# Reading an antibody interface with a fly sulfurtransferase

The starting design is an antibody Fv that sits against a largely helical surface of a sulfurtransferase from Diptera.

Target sequence: MATYEEVKDIPNHPEKYLFDVRNESELKETGVLPASINIPLSELEKALNLPEEDFAQTYGRVKPAVDAVLIFSCKAGGRAARAANLASTLGFTNAKAYAGSWTEWQAKQS

Starting design: VH: QITLKESGPTLVKPTQTLTLTCTFSGFALKYGSILVSWIRQPPGKALEWLASINYRDFKAYNPSLKSRLTVTKDTSKNQVVLTMTNMDPVDTATYYCARADFATLDYWGQGTLVTVSS VL: DIQMTQSPSSLSTSVGDRVTITCRASQDISDVLAWYQQKPGKAPKLLIYDASSLQSGVASRFSGSGSGTDFTFTISSLQPEDVATYFCQQLVNLPVTFGQGTKLEIK

Backbone model:
Amino acid sequence: MATYEEVKDIPNHPEKYLFDVRNESELKETGVLPASINIPLSELEKALNLPEEDFAQTYGRVKPAVDAVLIFSCKAGGRAARAANLASTLGFTNAKAYAGSWTEWQAKQS
Amino acid sequence: QITLKESGPTLVKPTQTLTLTCTFSGFALKYGSILVSWIRQPPGKALEWLASINYRDFKAYNPSLKSRLTVTKDTSKNQVVLTMTNMDPVDTATYYCARADFATLDYWGQGTLVTVSS
Amino acid sequence: DIQMTQSPSSLSTSVGDRVTITCRASQDISDVLAWYQQKPGKAPKLLIYDASSLQSGVASRFSGSGSGTDFTFTISSLQPEDVATYFCQQLVNLPVTFGQGTKLEIK
């Protein structure tokens, strides 16, 4: 599991990936985590299977290498945990979830 | 409707290799989130996860048994095969295959009792 | 490995009573916890996933709650057909681990 402090530090680590697996409408209501990329959980397998050029065109970042640190966030942690497990089954060796997700992030900003 | 069924020998001698086949219907291995898992239960004891496999040949094994386990699949036959080497009487258990959907084991086979005895 | 500890190991109570079973994880598993019912000689049956979501076709007297490390499974009014062993399960991390089970009997 990734910690709040690890997620807070993501903007200082351009080699790491923070994915928000909520739906776009949820992000419009709450805002986003800094340096996060939105890939809804239902689209995650397709996204991680894209060729490098297509991933970069779609998400504005180089597709992660299989050993890159991937951190997944959602609202409360459940979708994030499922996303990390899915990434692992697709061959990504350093996938983990931010268990607190948006709910913890929001609480620690005030 | 989703079903899974285990088949293979019910009696195995110590040191022999056990091979069990899971034949499933009502779904196909087409998604990374869907796994076929093998779980065993010794008589009167807790469930123990053995191995899982998905359509991309992602494989995971219980680390305490990893050197003895191999899981493979034949997607054209809707089958997953478990091989466990060097069987011992302590491996006597009911062996289940089950479908995992995003980690949750939502459909289970009926199980097959495998007895390891001379 | 994530250890799952259930309490109690066995429970005997009366039809109509409220039943509570707890499961504790050795580390934070968010809400990624399932509850299974296993009747004698049968395979486990999924009752609850994601700690609190009821599987399709499962009676509403079954419920679950919790997140993090402490989880509770409840039968609001025990029925005779609920005699079984109940297991919790996490799949946040490999290896997949199960609780040791709670055997539920009727007085």

Antibody residues carry a VH or VL label and are numbered sequentially along each chain. The backbone of VH G32 hydrogen-bonds to target E45 and T89, while VH N54, Y55 and R56 bond to the target's T89 backbone, E45 and N49, respectively. VH F58 rests on target S88 and T89, and VH F102 on target R82 and L86. VL D50 forms a salt bridge with target R82, and the VL L91 backbone bonds to target N85.

All structures and outcomes here are computed rather than measured, so real binding may differ. Each variant is compared with the parent sequence, meaning the best design up to that point.

## VL S30F

Does VL S30F bring about stronger binding than the starting design? Prediction: Yes, stronger binding results.

In CDR-L1, serine meets only target G77. Phenylalanine spreads across target M1, G77, G78, A81 and A99, although VL V92 loses touch with target M1. Glycines and alanines leave an open surface that probably suits a broad, nonpolar ring. The replacement is kept.

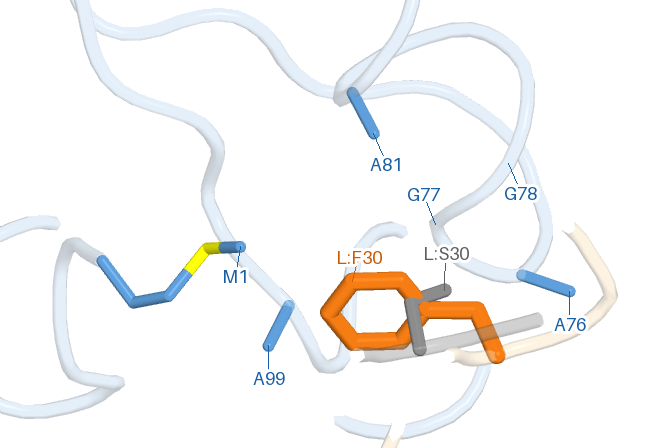
VL S30F near target M1, G77, G78, A81 and A99, with the old side chain gray, the new one orange and target residues blue. Throughout, dashed lines are the polar contacts of just the one model drawn; the discussion ignores those that don't recur across predictions.

## VL D50Q

Is the VL D50Q variant a weaker or stronger partner for the target? Prediction: Weaker, it appears.

Glutamine only grazes target R82, where the CDR-L2 aspartate forms a salt bridge. Losing that charge pairing is the likely cost, and VL D50 stays.

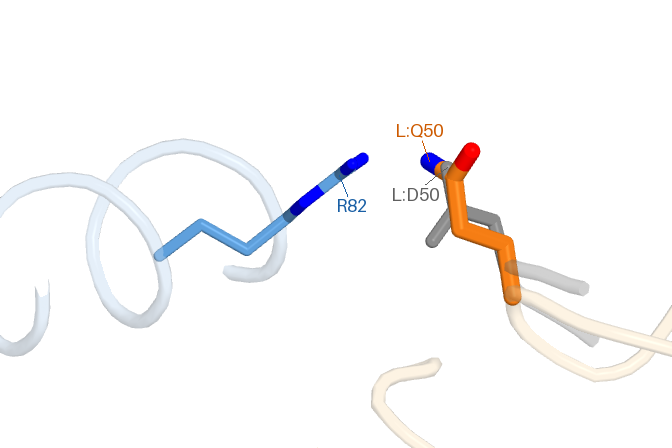
VL D50Q beside target R82.

## VH F102L + VL L91A

Is VH F102L + VL L91A tolerated without loss of affinity? Prediction: Yes, and affinity even improves.

In CDR-H3, phenylalanine lies against target L41, R82 and L86, and leucine trades the L41 contact for N85. In CDR-L3, both VL L91 and its alanine replacement just brush target N85. Smaller side chains may settle more easily against this helix, but neither replacement can be credited alone. Both carry forward.

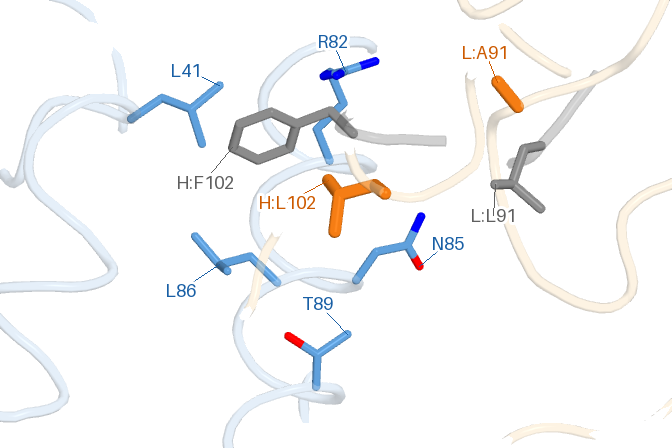
VH F102L + VL L91A with target L41, R82, N85 and L86.

## VH N54L + VL N93R

Compared with the parent sequence, does VH N54L + VL N93R improve binding? Prediction: No, binding declines sharply.

VH N54 in CDR-H2 hydrogen-bonds to the target T89 backbone, while VL N93 has no consistent partner. The variant cannot be placed reliably on the target, so its contacts are unknown. A leucine side chain cannot make that bond, which may contribute. Neither replacement is kept.

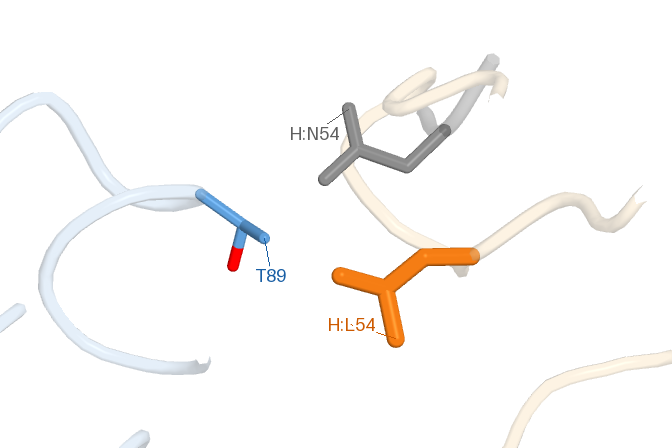
VH N54L beside target T89.

## VH F58N + VH L102Y

Does VH F58N + VH L102Y strengthen binding? Prediction: No, binding weakens greatly.

In the parent sequence, VH F58 leans on target T89 and VH L102 on target R82, N85 and L86. No dependable arrangement emerges for the variant. Removing one ring could cost packing, and adding a hydroxyl-tipped ring could disturb the fit at the helix, but the effects cannot be separated. Both replacements are dropped.

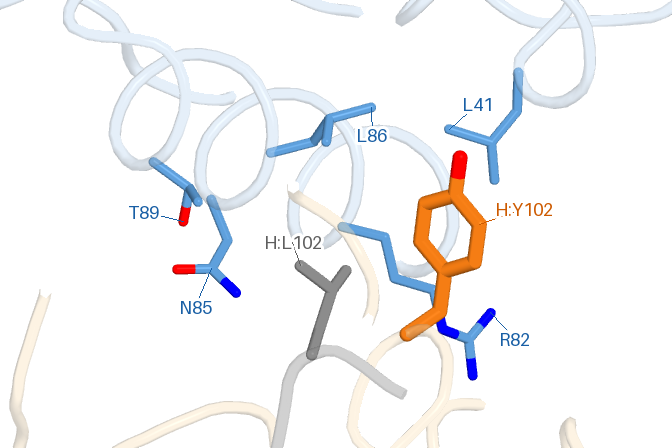
VH L102Y among target R82, N85 and L86.

## VH G32N + VL F30Y

Is VH G32N + VL F30Y a weaker or stronger partner? Prediction: Much weaker, it appears.

VH G32 in CDR-H1 brings its backbone up to target E45 and T89, and VL F30 covers the patch around target G77. The variant's position is too uncertain to read. A side chain in place of glycine, or a hydroxyl on the ring, might upset either site. The parent sequence stands.

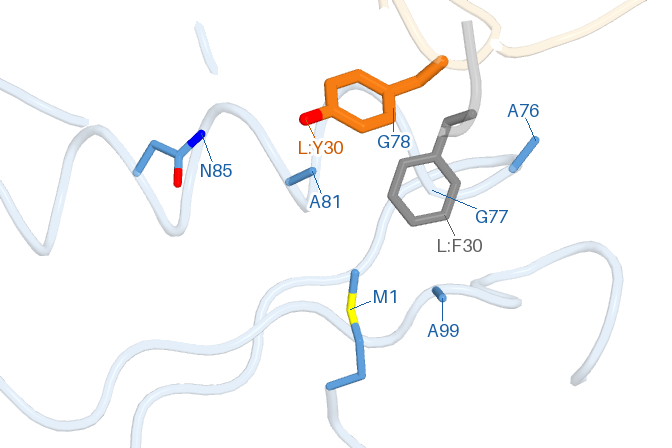
VL F30Y near target M1, G77, G78, A81 and A99.

## VH A103L + VL N93K

Is VH A103L + VL N93K tolerated without loss of affinity? Prediction: Yes, and affinity rises.

Neither original residue, in CDR-H3 or CDR-L3, keeps a contact with the target. Both longer side chains just reach target N85, and such faint contacts do not really explain the gain. Both join the parent sequence.

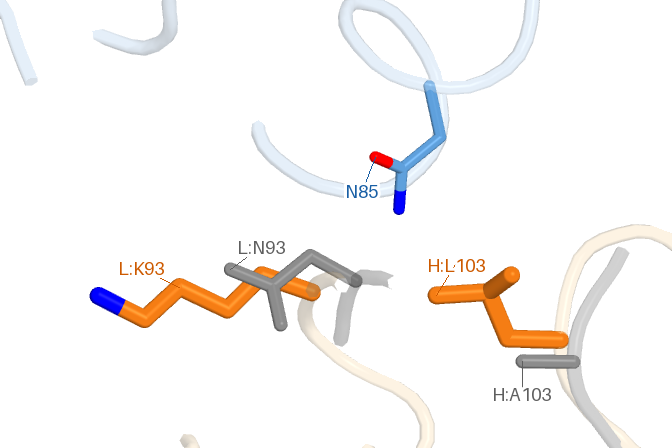
VH A103L + VL N93K around target N85.

## VH G32H

Does the VH G32H version bind better than the parent sequence? Prediction: No, binding declines steeply.

Histidine retains the backbone bonds to target E45 and T89, adds a hydrogen bond to E45 and presses against target T89 and L90. Meanwhile, VH R56 loses its bond to target N49. The added bulk may disturb its neighbours, so extra contacts need not mean a better fit. Glycine stays.

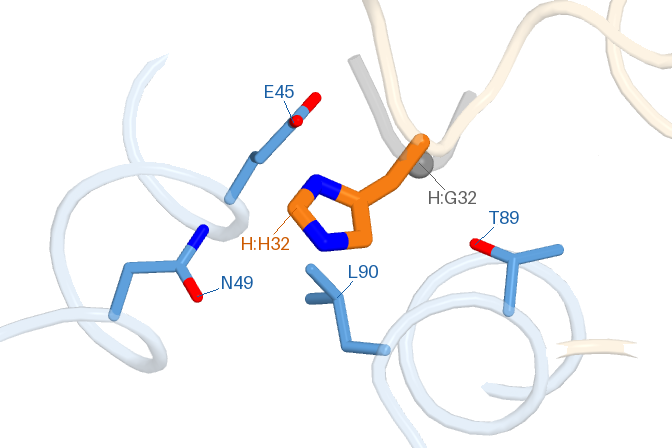
VH G32H with target E45, N49, T89 and L90.

## VL D31S

Does VL D31S bring about stronger binding? Prediction: No, binding weakens.

In the parent sequence, this CDR-L1 aspartate forms a salt bridge with target R82, whereas serine makes no lasting contact. Together with VL D50Q, this suggests that the arginine favors acidic partners on both loops. VL D31 is retained.

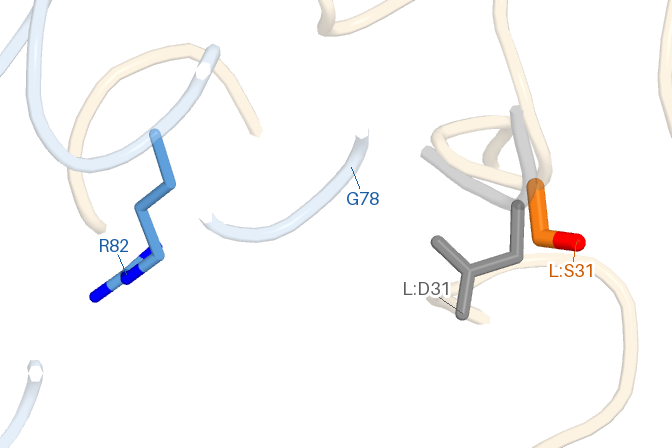
VL D31S near target G78 and R82.

## VH G32Y + VL V92Q

Is VH G32Y + VL V92Q a weaker or stronger partner? Prediction: Far weaker, it seems.

Both original residues bond through their backbones, VH G32 to target E45 and T89, and VL V92 to target N85. The variant yields no trustworthy complex. Crowding at VH position 32 would fit the histidine result, though the glutamine may also matter. Neither carries forward.

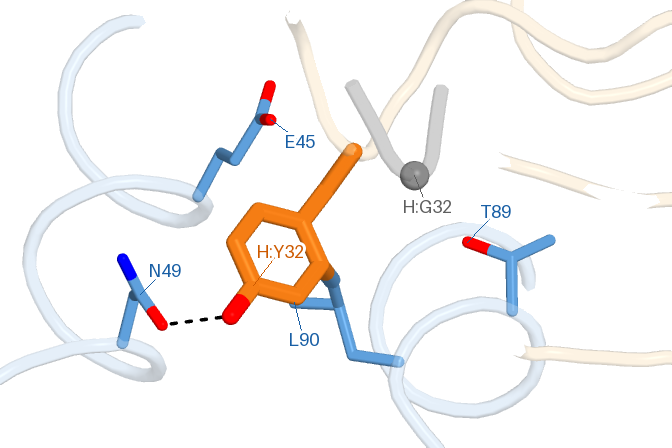
VH G32Y with target E45, N49, T89 and L90.

## VL F30I + VL V32F

Can the design take VL F30I + VL V32F without losing affinity? Prediction: No, much affinity is lost.

Isoleucine shrinks the broad footprint of VL F30 to target G77 alone. The new ring at VL position 32 extends valine's contact with target G78 to A81 and R82. VH D101 gains a salt bridge to target R82, but VL D31 and D50 lose theirs, and VH L102 leaves target L86. Both reduced coverage and rearrangement around the arginine are plausible causes. The pair is discarded.

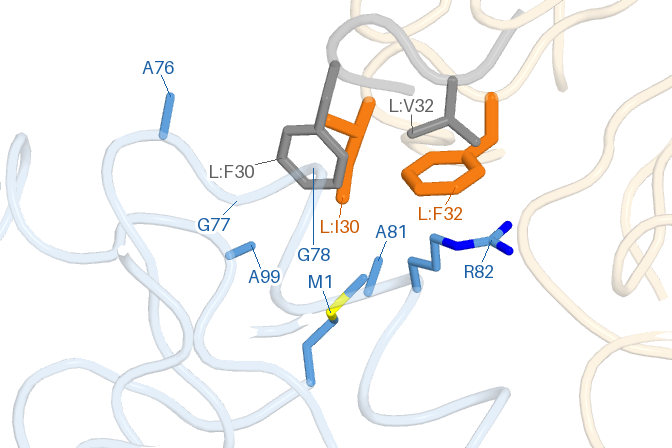
VL F30I + VL V32F near target G77, G78, A81 and R82.

## VH G32D + VL V92A

Relative to the parent sequence, does VH G32D + VL V92A improve binding? Prediction: No, binding falls markedly.

The backbone bonds survive at both positions. Aspartate also hydrogen-bonds to target N49 and contacts target E45 and L90, but it puts a negative charge beside the acidic E45. Repulsion may add to crowding, while the alanine's share is unknown. The parent sequence is unchanged.

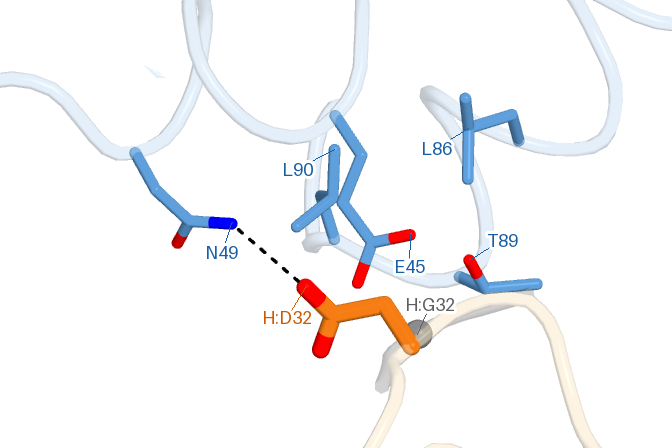
VH G32D with target E45, N49, T89 and L90.

## VH F58Q

Does VH F58Q produce stronger binding? Prediction: No, binding weakens severely.

The CDR-H2 phenylalanine lies across target S88 and T89, and with glutamine the antibody has no convincing placement. As this replacement comes alone, it points to the ring as an important support, probably for its flat packing surface. Glutamine is not adopted.

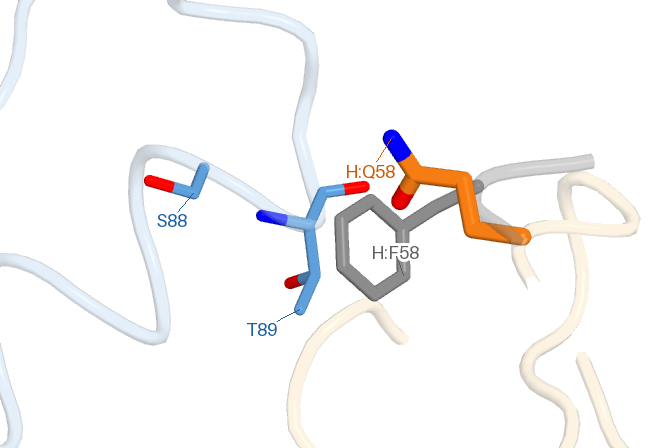
VH F58Q beside target S88 and T89.

## VH Y31F + VH Y55P

Is VH Y31F + VH Y55P a weaker or stronger partner? Prediction: Weaker, apparently.

In CDR-H1, phenylalanine sits more closely on target E45 than tyrosine does. In CDR-H2, proline gives up the light contacts of VH Y55 with target E45 and N49. Proline also restricts the backbone and might distort the loop, though its effect is not isolated. Both tyrosines stay.

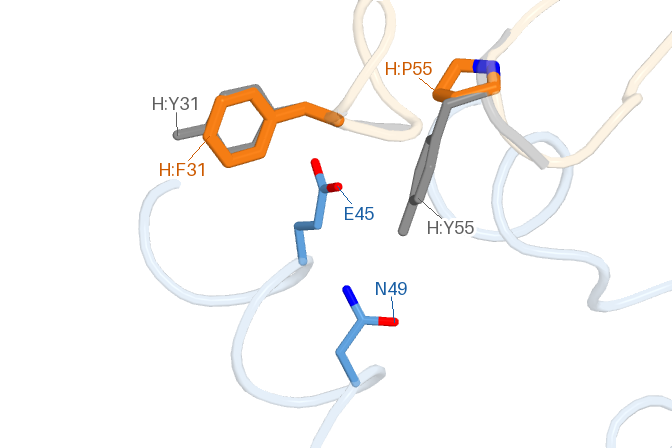
VH Y31F + VH Y55P near target E45 and N49.

## VH F58Y + VH L103F

Is VH F58Y + VH L103F tolerated without loss of affinity? Prediction: Yes, and affinity improves.

Tyrosine preserves the ring over target S88 and T89. At VH position 103, phenylalanine settles against target N85, which leucine only skims. That fuller contact may help, but the tyrosine could contribute too. Both are kept.

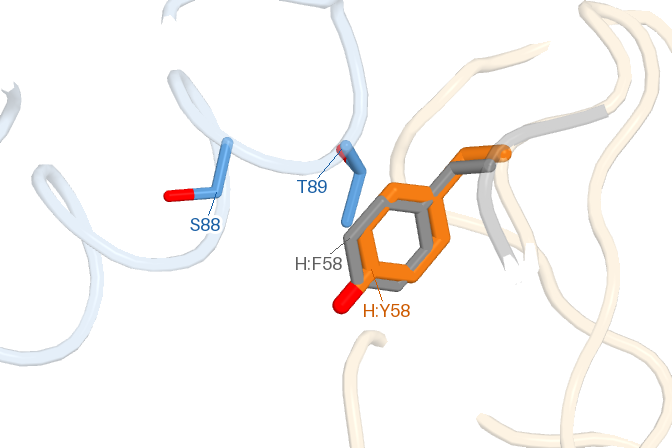
VH F58Y beside target S88 and T89.

## The final design

The best design carries VH F58Y + F102L + A103F and VL S30F + L91A + N93K relative to the start. It is predicted to bind far better, with a confidently modelled interface.

Final sequence: VH: QITLKESGPTLVKPTQTLTLTCTFSGFALKYGSILVSWIRQPPGKALEWLASINYRDYKAYNPSLKSRLTVTKDTSKNQVVLTMTNMDPVDTATYYCARADLFTLDYWGQGTLVTVSS VL: DIQMTQSPSSLSTSVGDRVTITCRASQDIFDVLAWYQQKPGKAPKLLIYDASSLQSGVASRFSGSGSGTDFTFTISSLQPEDVATYFCQQAVKLPVTFGQGTKLEIK

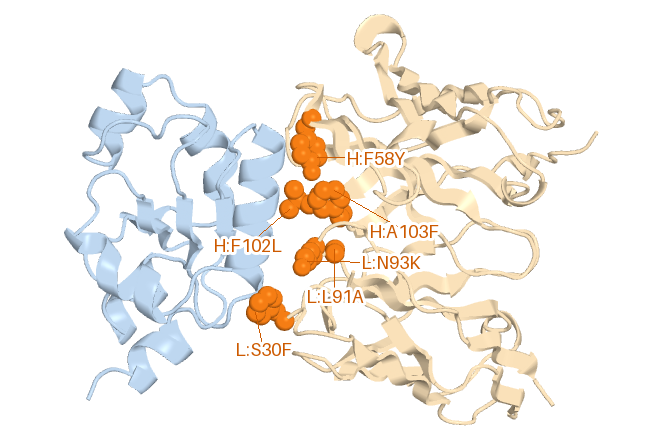
The whole final complex, with the target pale blue, the antibody pale orange and side chains that differ from the start as orange spheres.

## What this target wants

The predictions favor aromatic rings on two patches: phenylalanine at VL position 30 over target M1, G77, G78, A81 and A99, and phenylalanine or tyrosine at VH position 58 over target S88 and T89. They also favor aspartates at VL positions 31 and 50 to pair with target R82.

Around target N85, the preferred design combines hydrophobic VH L102 and F103 with backbone bonds from VL A91 and V92, though the evidence comes from paired replacements. It also retains hydrogen bonds from VH G32, S33, N54 and R56 across target E45, N49 and T89.

Glycine is the favored choice at VH position 32, since every variant with a side chain there is predicted to bind far worse. The predictions also argue against neutralizing either aspartate, swapping the VH 58 ring for an amide and, less certainly, adding bulk at VL position 32 or proline at VH position 55.